Substitutions in a nanobody modelled against a bacterial YqcC-like protein

The surface covered by the nanobody was a largely helical face of a bacterial YqcC-like domain-containing protein, together with a neighbouring loop. It presented aromatic, aliphatic and proline side chains, with an arginine and a glutamate among them. Nothing here was measured: all structures and outcomes are computed predictions.

Target sequence: MADQHLAIAHTLRAITAEMQRQKMWQDKPPTAEQLGSKLPFCVDTLTFVQWLQWIMFPRLFVIIETASTLPNNSNMANMAEQALKSETADTEKLLALVVQLDKDINGH

Starting nanobody sequence: QVQLQESGGGLVQAGGSLRLSCAVSGITFPPIFMYWYRQAPGKQRELVAIIIINGDTAYADSAKGRFTISRDNTKNTVYLQMDNLKPEDTAVYYCNAKDVYNNYWGQGTQVTVSS

Predicted starting complex, target first:
Amino acid sequence: MADQHLAIAHTLRAITAEMQRQKMWQDKPPTAEQLGSKLPFCVDTLTFVQWLQWIMFPRLFVIIETASTLPNNSNMANMAEQALKSETADTEKLLALVVQLDKDINGH
Amino acid sequence: QVQLQESGGGLVQAGGSLRLSCAVSGITFPPIFMYWYRQAPGKQRELVAIIIINGDTAYADSAKGRFTISRDNTKNTVYLQMDNLKPEDTAVYYCNAKDVYNNYWGQGTQVTVSS
């Protein structure tokens, strides 16, 4: 459990660094209405990178901080692949890190 | 300037209820994380409840089922509803606002639960 939480934290830091390098990391949050979307990945109101930064990261941080049970069927990689397809080769590292994050969450 | 002002503490008998408020000014509301912590005499400060920017919540085991964190974005205020209070809930309760760069604390409000 501690090793899994450490792996997730390591991968989250790597994703943050890559998003910053690619100028995808935002300082100002989306609106409360956008953040309140009930659709998967907030697909109607957020881009995938916004969802990752403003929804998924805080959720994972809370799970780690409270030593709570992780979800066991994370599959962000499929959404990442679709959402990032319109970007050129610069998204290859980010996609690989999202795949790694799925593995870390699922216990692989 | 950033201010977090807790209110709503006081003396209550075991089994009773209190609602704490934390009014927030000087930062974008809501922040990414809002916490309630508590500190009893002679003990370390401990987590009670969390609400994150999208409204999701989490609770320490000692608070589950009895305490509810909530928020009103029109009033820039976070609440802690405390029900079925026990003497071991006696503590100073602090709200805490956190984001990537900043970590702000209120001054605390005393909750005392008598048997």

Residues are numbered sequentially along each chain, without an antibody numbering scheme. In the starting model, binder I32 and F33 of CDR1 lay across target W54, P58, F61 and V62, and binder Y35 hydrogen-bonded to target E65. In CDR2, binder I50, I52, I53 and N54 covered a stretch from target V62 to P29 and L35, while binder D56 paired with target R59. All substitutions were in the binder. Each trial was made on, and compared with, the working design, meaning the best design up to that point.

Trial 1 introduced F29Y/N54S. Binder F29, in CDR1, had no steady contact, and binder N54 rested against target L35 and I55. Predicted binding went up, and both substitutions were carried forward. The new tyrosine lay along target loop residues D27, K28 and P29, while the serine only grazed the partners of the asparagine. A ring with a polar tip may suit this partly charged loop, although the two effects were not separated.

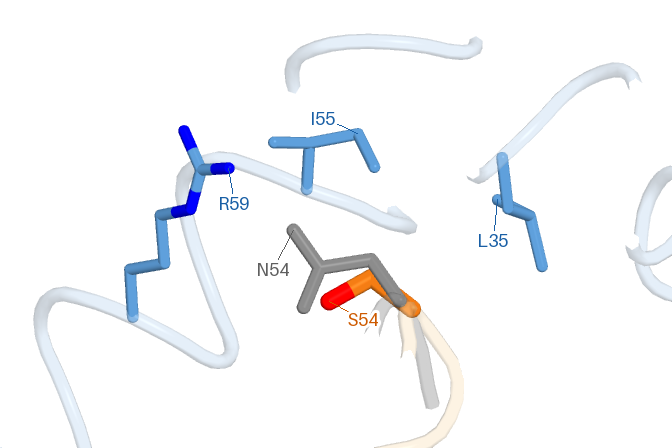
N54S beside target L35, I55 and R59, with the old side chain gray, the new one orange and target residues blue, as in all close-ups. Here and below, any dashes link polar atoms that lie close in one sampled model; only those that persist from model to model count as bonds in the text.

Trial 2 tested I32K/A58E. Binder I32 packed against target W54 and P58, and binder A58, in CDR2, just reached target V62. The predicted outcome was a large loss of affinity, and the pair was dropped. The lysine kept target W54 but lost P58, and the glutamate settled against target V62. Both placed a charge beside nonpolar surface, so either could have been costly.

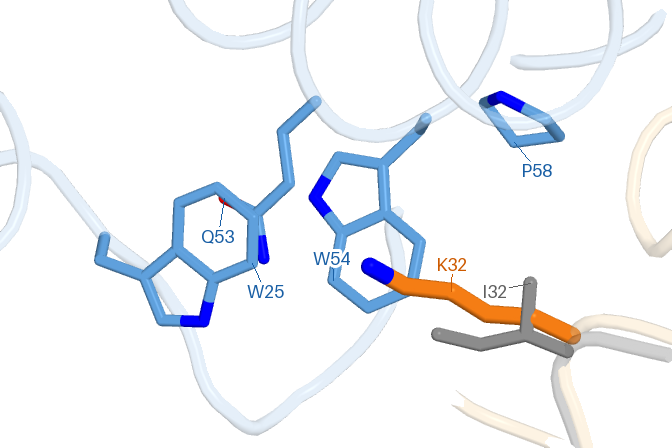
I32K with target W25, Q53, W54 and P58.

Trial 3 combined P30N/I52P. Binder P30 grazed target P29, and binder I52 sat against target P58 and R59. When these were introduced, the modelled complex was far weaker, and neither was kept. No reliable binding arrangement emerged. Proline restricts the backbone, so removing one from CDR1 and adding one to CDR2 may have reshaped either loop.

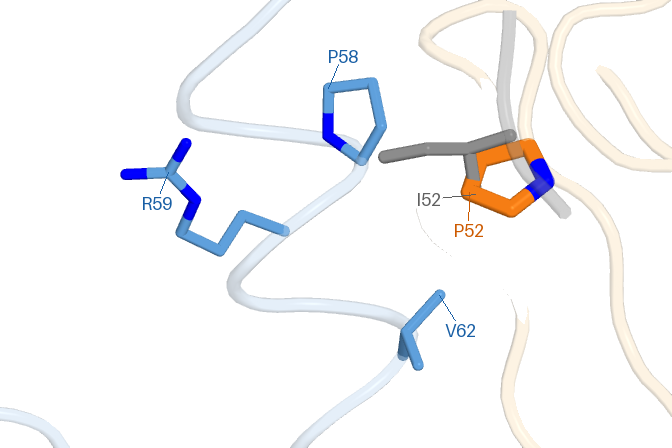
I52P with target P58, R59 and V62.

Trial 4 made the single substitution A58K, at the binder alanine that lay just within reach of target V62. Predicted binding rose, and the lysine joined the working design. It packed along target V62 and T66 and hydrogen-bonded to target S68. Its long hydrocarbon stem probably covered helix surface that alanine could not, while delivering the amino group to a polar partner.

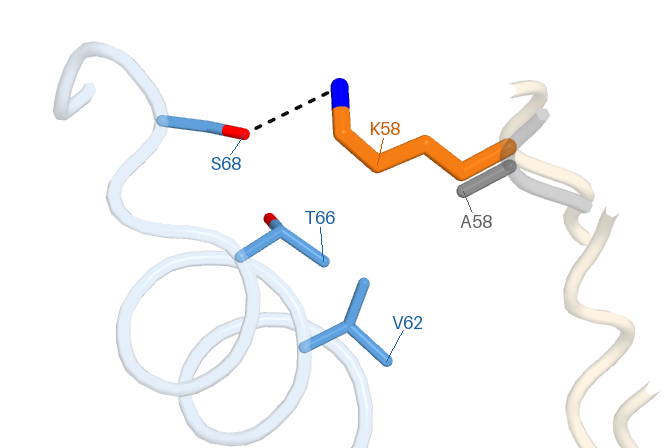
A58K with target V62, T66 and S68.

Trial 5 introduced F33M/D56E. Binder F33 spanned target P58, F61 and V62, and binder D56 formed a salt bridge with target R59. The prediction was a loss of affinity, so the working design stood. Methionine retained target P58 and F61 but not V62, while glutamate kept the salt bridge and also packed against the arginine. Elsewhere, binder K98 came to rest on target E65, and binder I52 lost target R59. Poorer coverage without the ring was a plausible cause, though this pair alone could not show it.

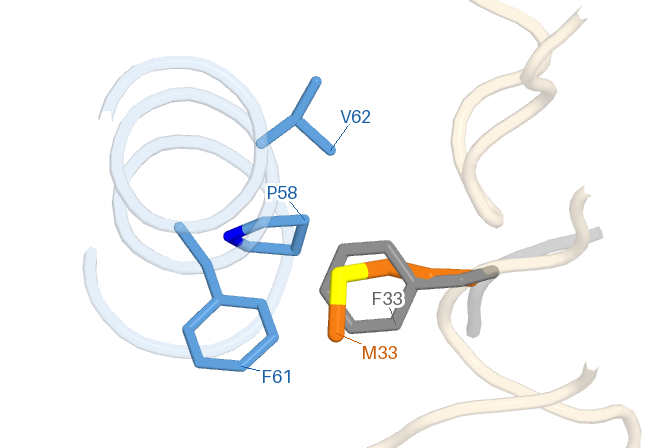
F33M with target P58, F61 and V62.

Trial 6 tested F33Y, adding a hydroxyl to the binder ring that covered target P58, F61 and V62. With this substitution the modelled complex was about as tight as before, and phenylalanine was retained. Tyrosine touched the same residues, suggesting that the ring did the work and the hydroxyl was merely tolerated.

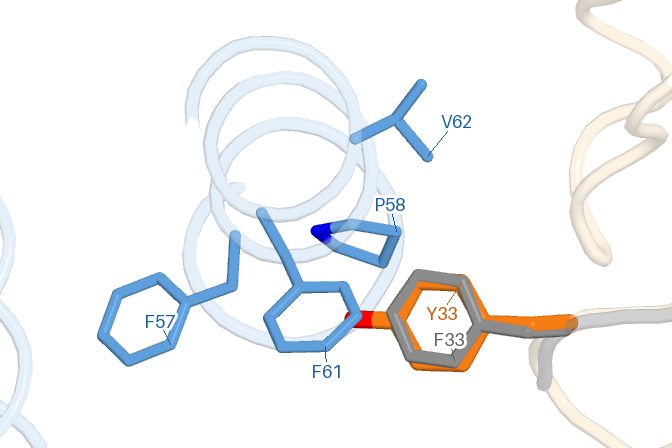
F33Y with target F57, P58, F61 and V62.

Trial 7 combined P30Y/D56T, replacing the binder proline that brushed target P29 and the aspartate paired with target R59. Predicted binding fell steeply, and both were discarded. The variant could not be placed on the target with confidence. Threonine cannot form a salt bridge, and a bulky tyrosine in place of proline may have disturbed CDR1, but their shares were unresolved.

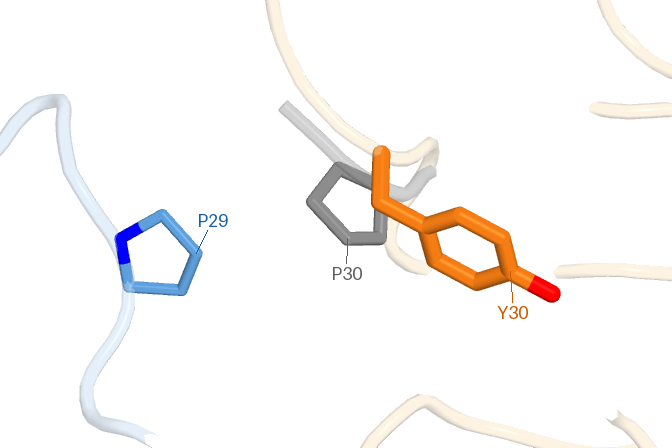
P30Y near target P29, with the variant laid onto the earlier design's pose.

Trial 8 introduced I52F/K58S. Binder I52 lay against target P58 and R59, and binder K58 reached target V62, T66 and S68. A large loss of affinity was predicted, and the working design was unchanged. The model gave no dependable pose. Phenylalanine may have been too bulky against the helix, and serine was presumably too short to replace the contacts of lysine.

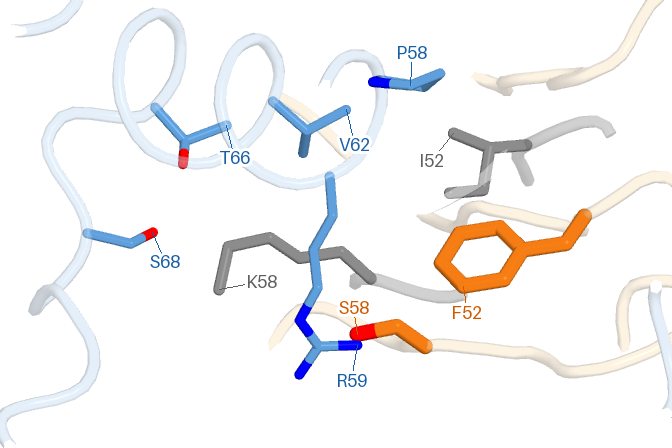
I52F/K58S with target P58, R59, V62, T66 and S68.

Trial 9 tested V100I in CDR3, where the binder valine made only glancing contact with target W25. When isoleucine was introduced, the predicted complex was essentially no different, and valine stayed. The longer side chain did pack against the tryptophan, but one extra methylene apparently buried too little surface to matter.

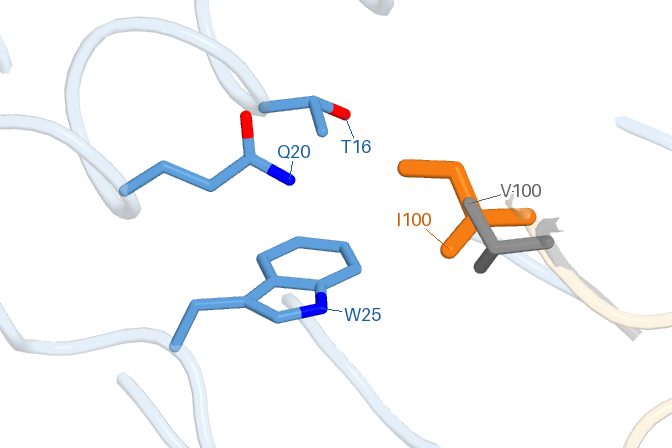
V100I with target T16, Q20 and W25.

Trial 10 made F33R, again replacing the binder ring over target P58, F61 and V62. Predicted binding went down, and the substitution was set aside. Arginine kept target P58 and F61 and formed a salt bridge with target E65, but gave up V62. Binder Y29 also lost target K28, and binder K58 lost target V62. The new charge pair apparently did not repay the lost nonpolar packing.

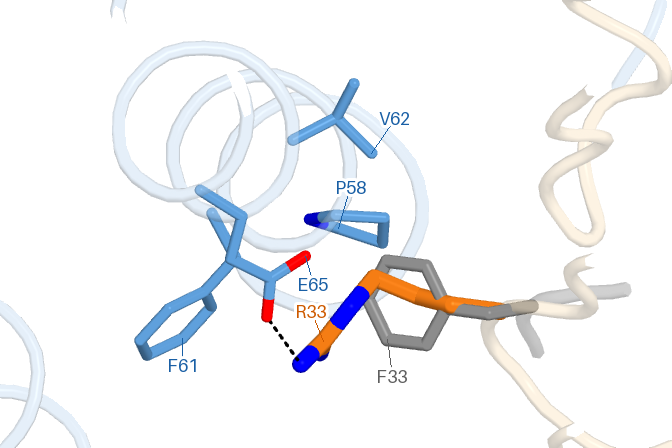
F33R with target P58, F61, V62 and E65.

Trial 11 tested D56E alone, lengthening the binder acid that paired with target R59. The predicted outcome was no appreciable change in affinity, and aspartate remained. The salt bridge survived, although binder I52 no longer packed against the arginine. Either acid therefore seemed adequate, which pointed to F33M as the likelier source of the loss in trial 5.

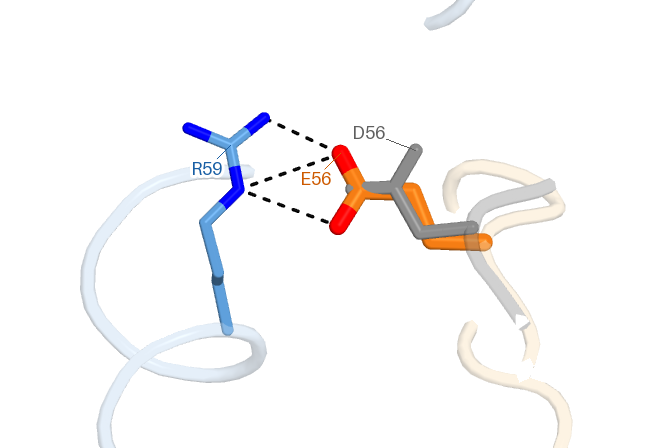
D56E with target R59.

Trial 12 combined Y29T/I53S. Binder Y29 lay along target D27, K28 and P29, and binder I53 nestled among target P29, L35 and W54. With both in place the modelled complex was much weaker, and neither was adopted. Its geometry was too uncertain to assign contacts. Two small polar residues had replaced larger ones around target P29, probably leaving that region poorly covered.

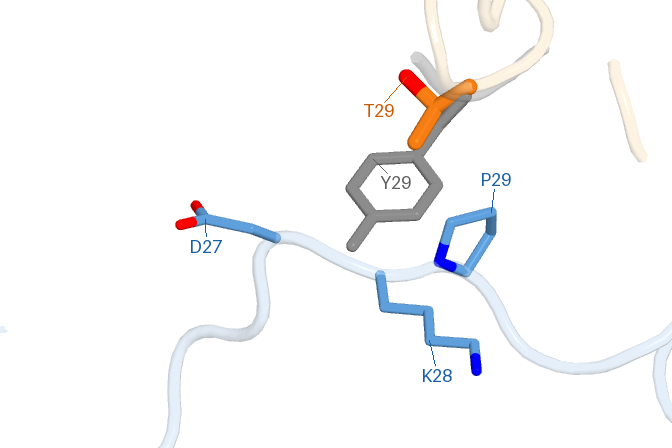
Y29T with target D27, K28 and P29, the variant being laid onto the earlier design's pose.

Trial 13 introduced Y29L alone, at the binder tyrosine that contacted target D27, K28 and P29. Predicted binding dropped sharply, so tyrosine was kept. Leucine still touched target K28 and P29 but no longer D27. Because the earlier phenylalanine had made no steady contact, the loop seemed to favor the reach and polar tip of tyrosine over hydrophobicity alone.

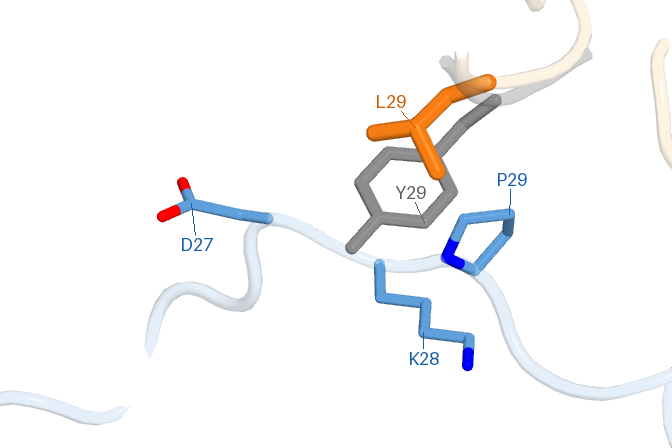
Y29L with target D27, K28 and P29.

Trial 14 tested D56N/Y101L. Binder D56 was paired with target R59, and binder Y101, in CDR3, hydrogen-bonded to target Q20. A loss of affinity was predicted, and the pair was not carried forward. Asparagine held the arginine by a hydrogen bond in place of the salt bridge, and leucine made no steady contact. Losing either the charge or the hydroxyl could have accounted for the result.

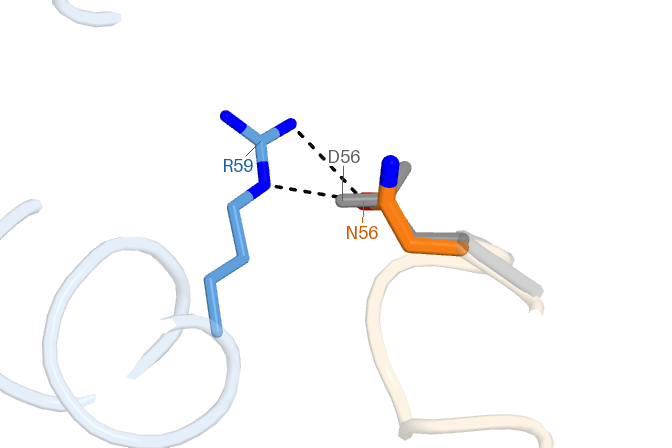
D56N with target R59.

Trial 15 combined F33M/Y35H. Binder F33 covered target P58, F61 and V62, while binder Y35 both packed against and hydrogen-bonded to target E65. When these were introduced, the computed complex was far weaker, and the working design stood. Methionine again missed target V62, whereas histidine preserved both interactions with the glutamate. The contacts did not explain why the loss exceeded that in trial 5.

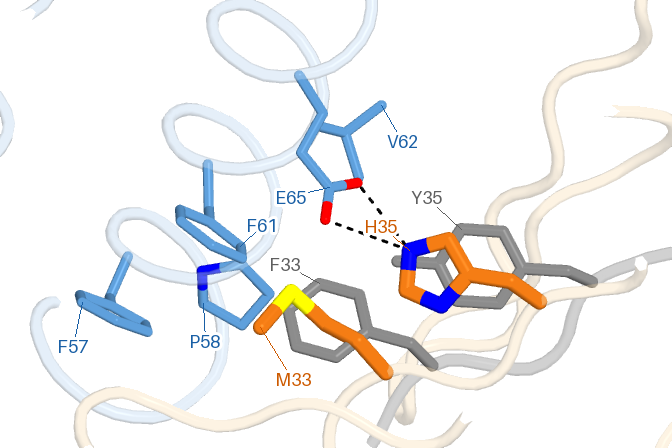
F33M/Y35H with target F57, P58, F61, V62 and E65.

Trial 16 introduced Y29L/I53W, replacing the binder tyrosine on target D27, K28 and P29 and the isoleucine among target P29, L35 and W54. Predicted binding went far down, and both were rejected. No trustworthy pose was obtained. Tryptophan may have crowded its site, but Y29L had been very damaging alone, so little could be concluded about binder position 53.

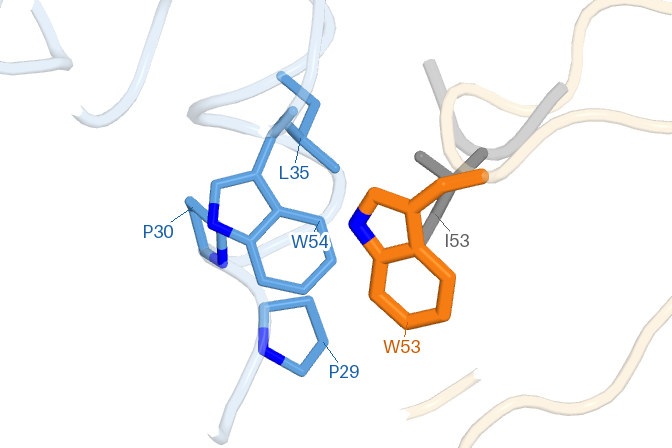
I53W with target P29, P30, L35 and W54.

Trial 17 tested P30M/F33L. Binder P30 lightly touched target P29, and binder F33 lay over target P58, F61 and V62. The prediction was a large loss of affinity, and neither was retained. Methionine found no steady partner, leucine reached only target P58 and F61, and binder K58 slipped off target V62. Like the other non-aromatic replacements, leucine left that valine uncovered, and removing the proline may have added to the cost.

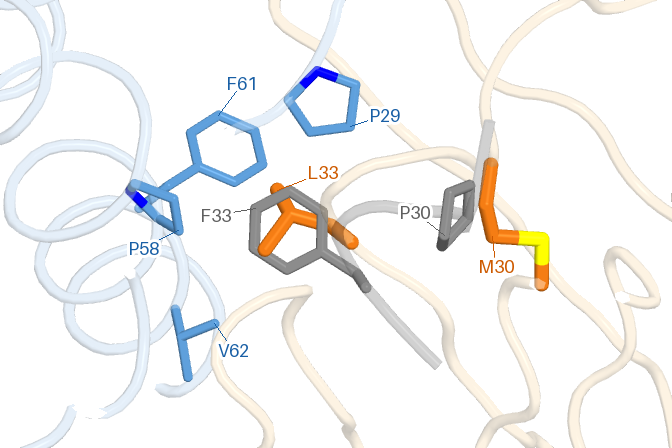
P30M/F33L with target P29, P58, F61 and V62.

Trial 18 combined I32V/V100F. Binder I32 packed against target W54 and P58, and binder V100 skimmed target W25. When these were introduced, the modelled complex was tighter, and both entered the working design. Valine kept only target P58, while phenylalanine packed against target W25, Q53 and W54, and binder Y101 gained a hydrogen bond to target W25. The ring plausibly filled space that isoleucine had not reached in trial 9, perhaps helped by the smaller valine, but neither substitution was tested alone.

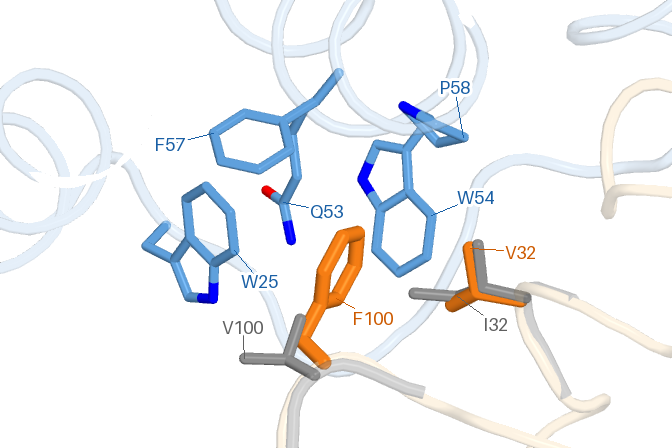
I32V/V100F with target W25, Q53, W54, F57 and P58.

The best design overall carried F29Y/I32V/N54S/A58K/V100F and was predicted to bind far better than the starting nanobody. Its interface was modelled with confidence and also included a salt bridge between binder K98 and target E65.

Final nanobody sequence: QVQLQESGGGLVQAGGSLRLSCAVSGITYPPVFMYWYRQAPGKQRELVAIIIISGDTKYADSAKGRFTISRDNTKNTVYLQMDNLKPEDTAVYYCNAKDFYNNYWGQGTQVTVSS

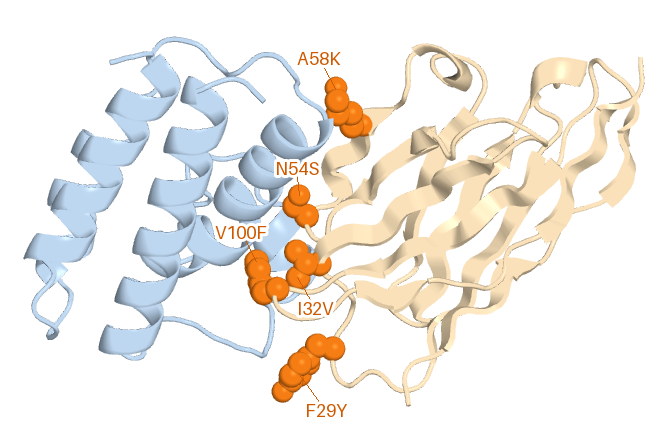
The final complex, with the target pale blue, the binder pale orange and side chains that differ from the start as orange spheres.

On this target, the predictions favored a nonpolar centre with polar partners around it. They called for phenylalanine or tyrosine at binder position 33, over target P58, F61 and V62, tyrosine at binder position 29 against the target D27 to P29 loop, and lysine at binder position 58, extending to target S68. Either acid served at binder position 56, opposite target R59. Phenylalanine at binder position 100, against target W25 and W54, was favored in combination with valine at 32. Binder I50, I52 and I53 supplied further aliphatic packing, and binder Y35 and Y101 supplied hydrogen bonds, though none was varied alone.

The predictions argued against non-aromatic residues at binder position 33, even one offering a salt bridge, and against leucine at 29. With less certainty, because these changes came only in pairs, they also disfavored replacing binder P30, I52 or I53, neutralizing binder D56, and placing lysine at binder position 32 or glutamate at 58.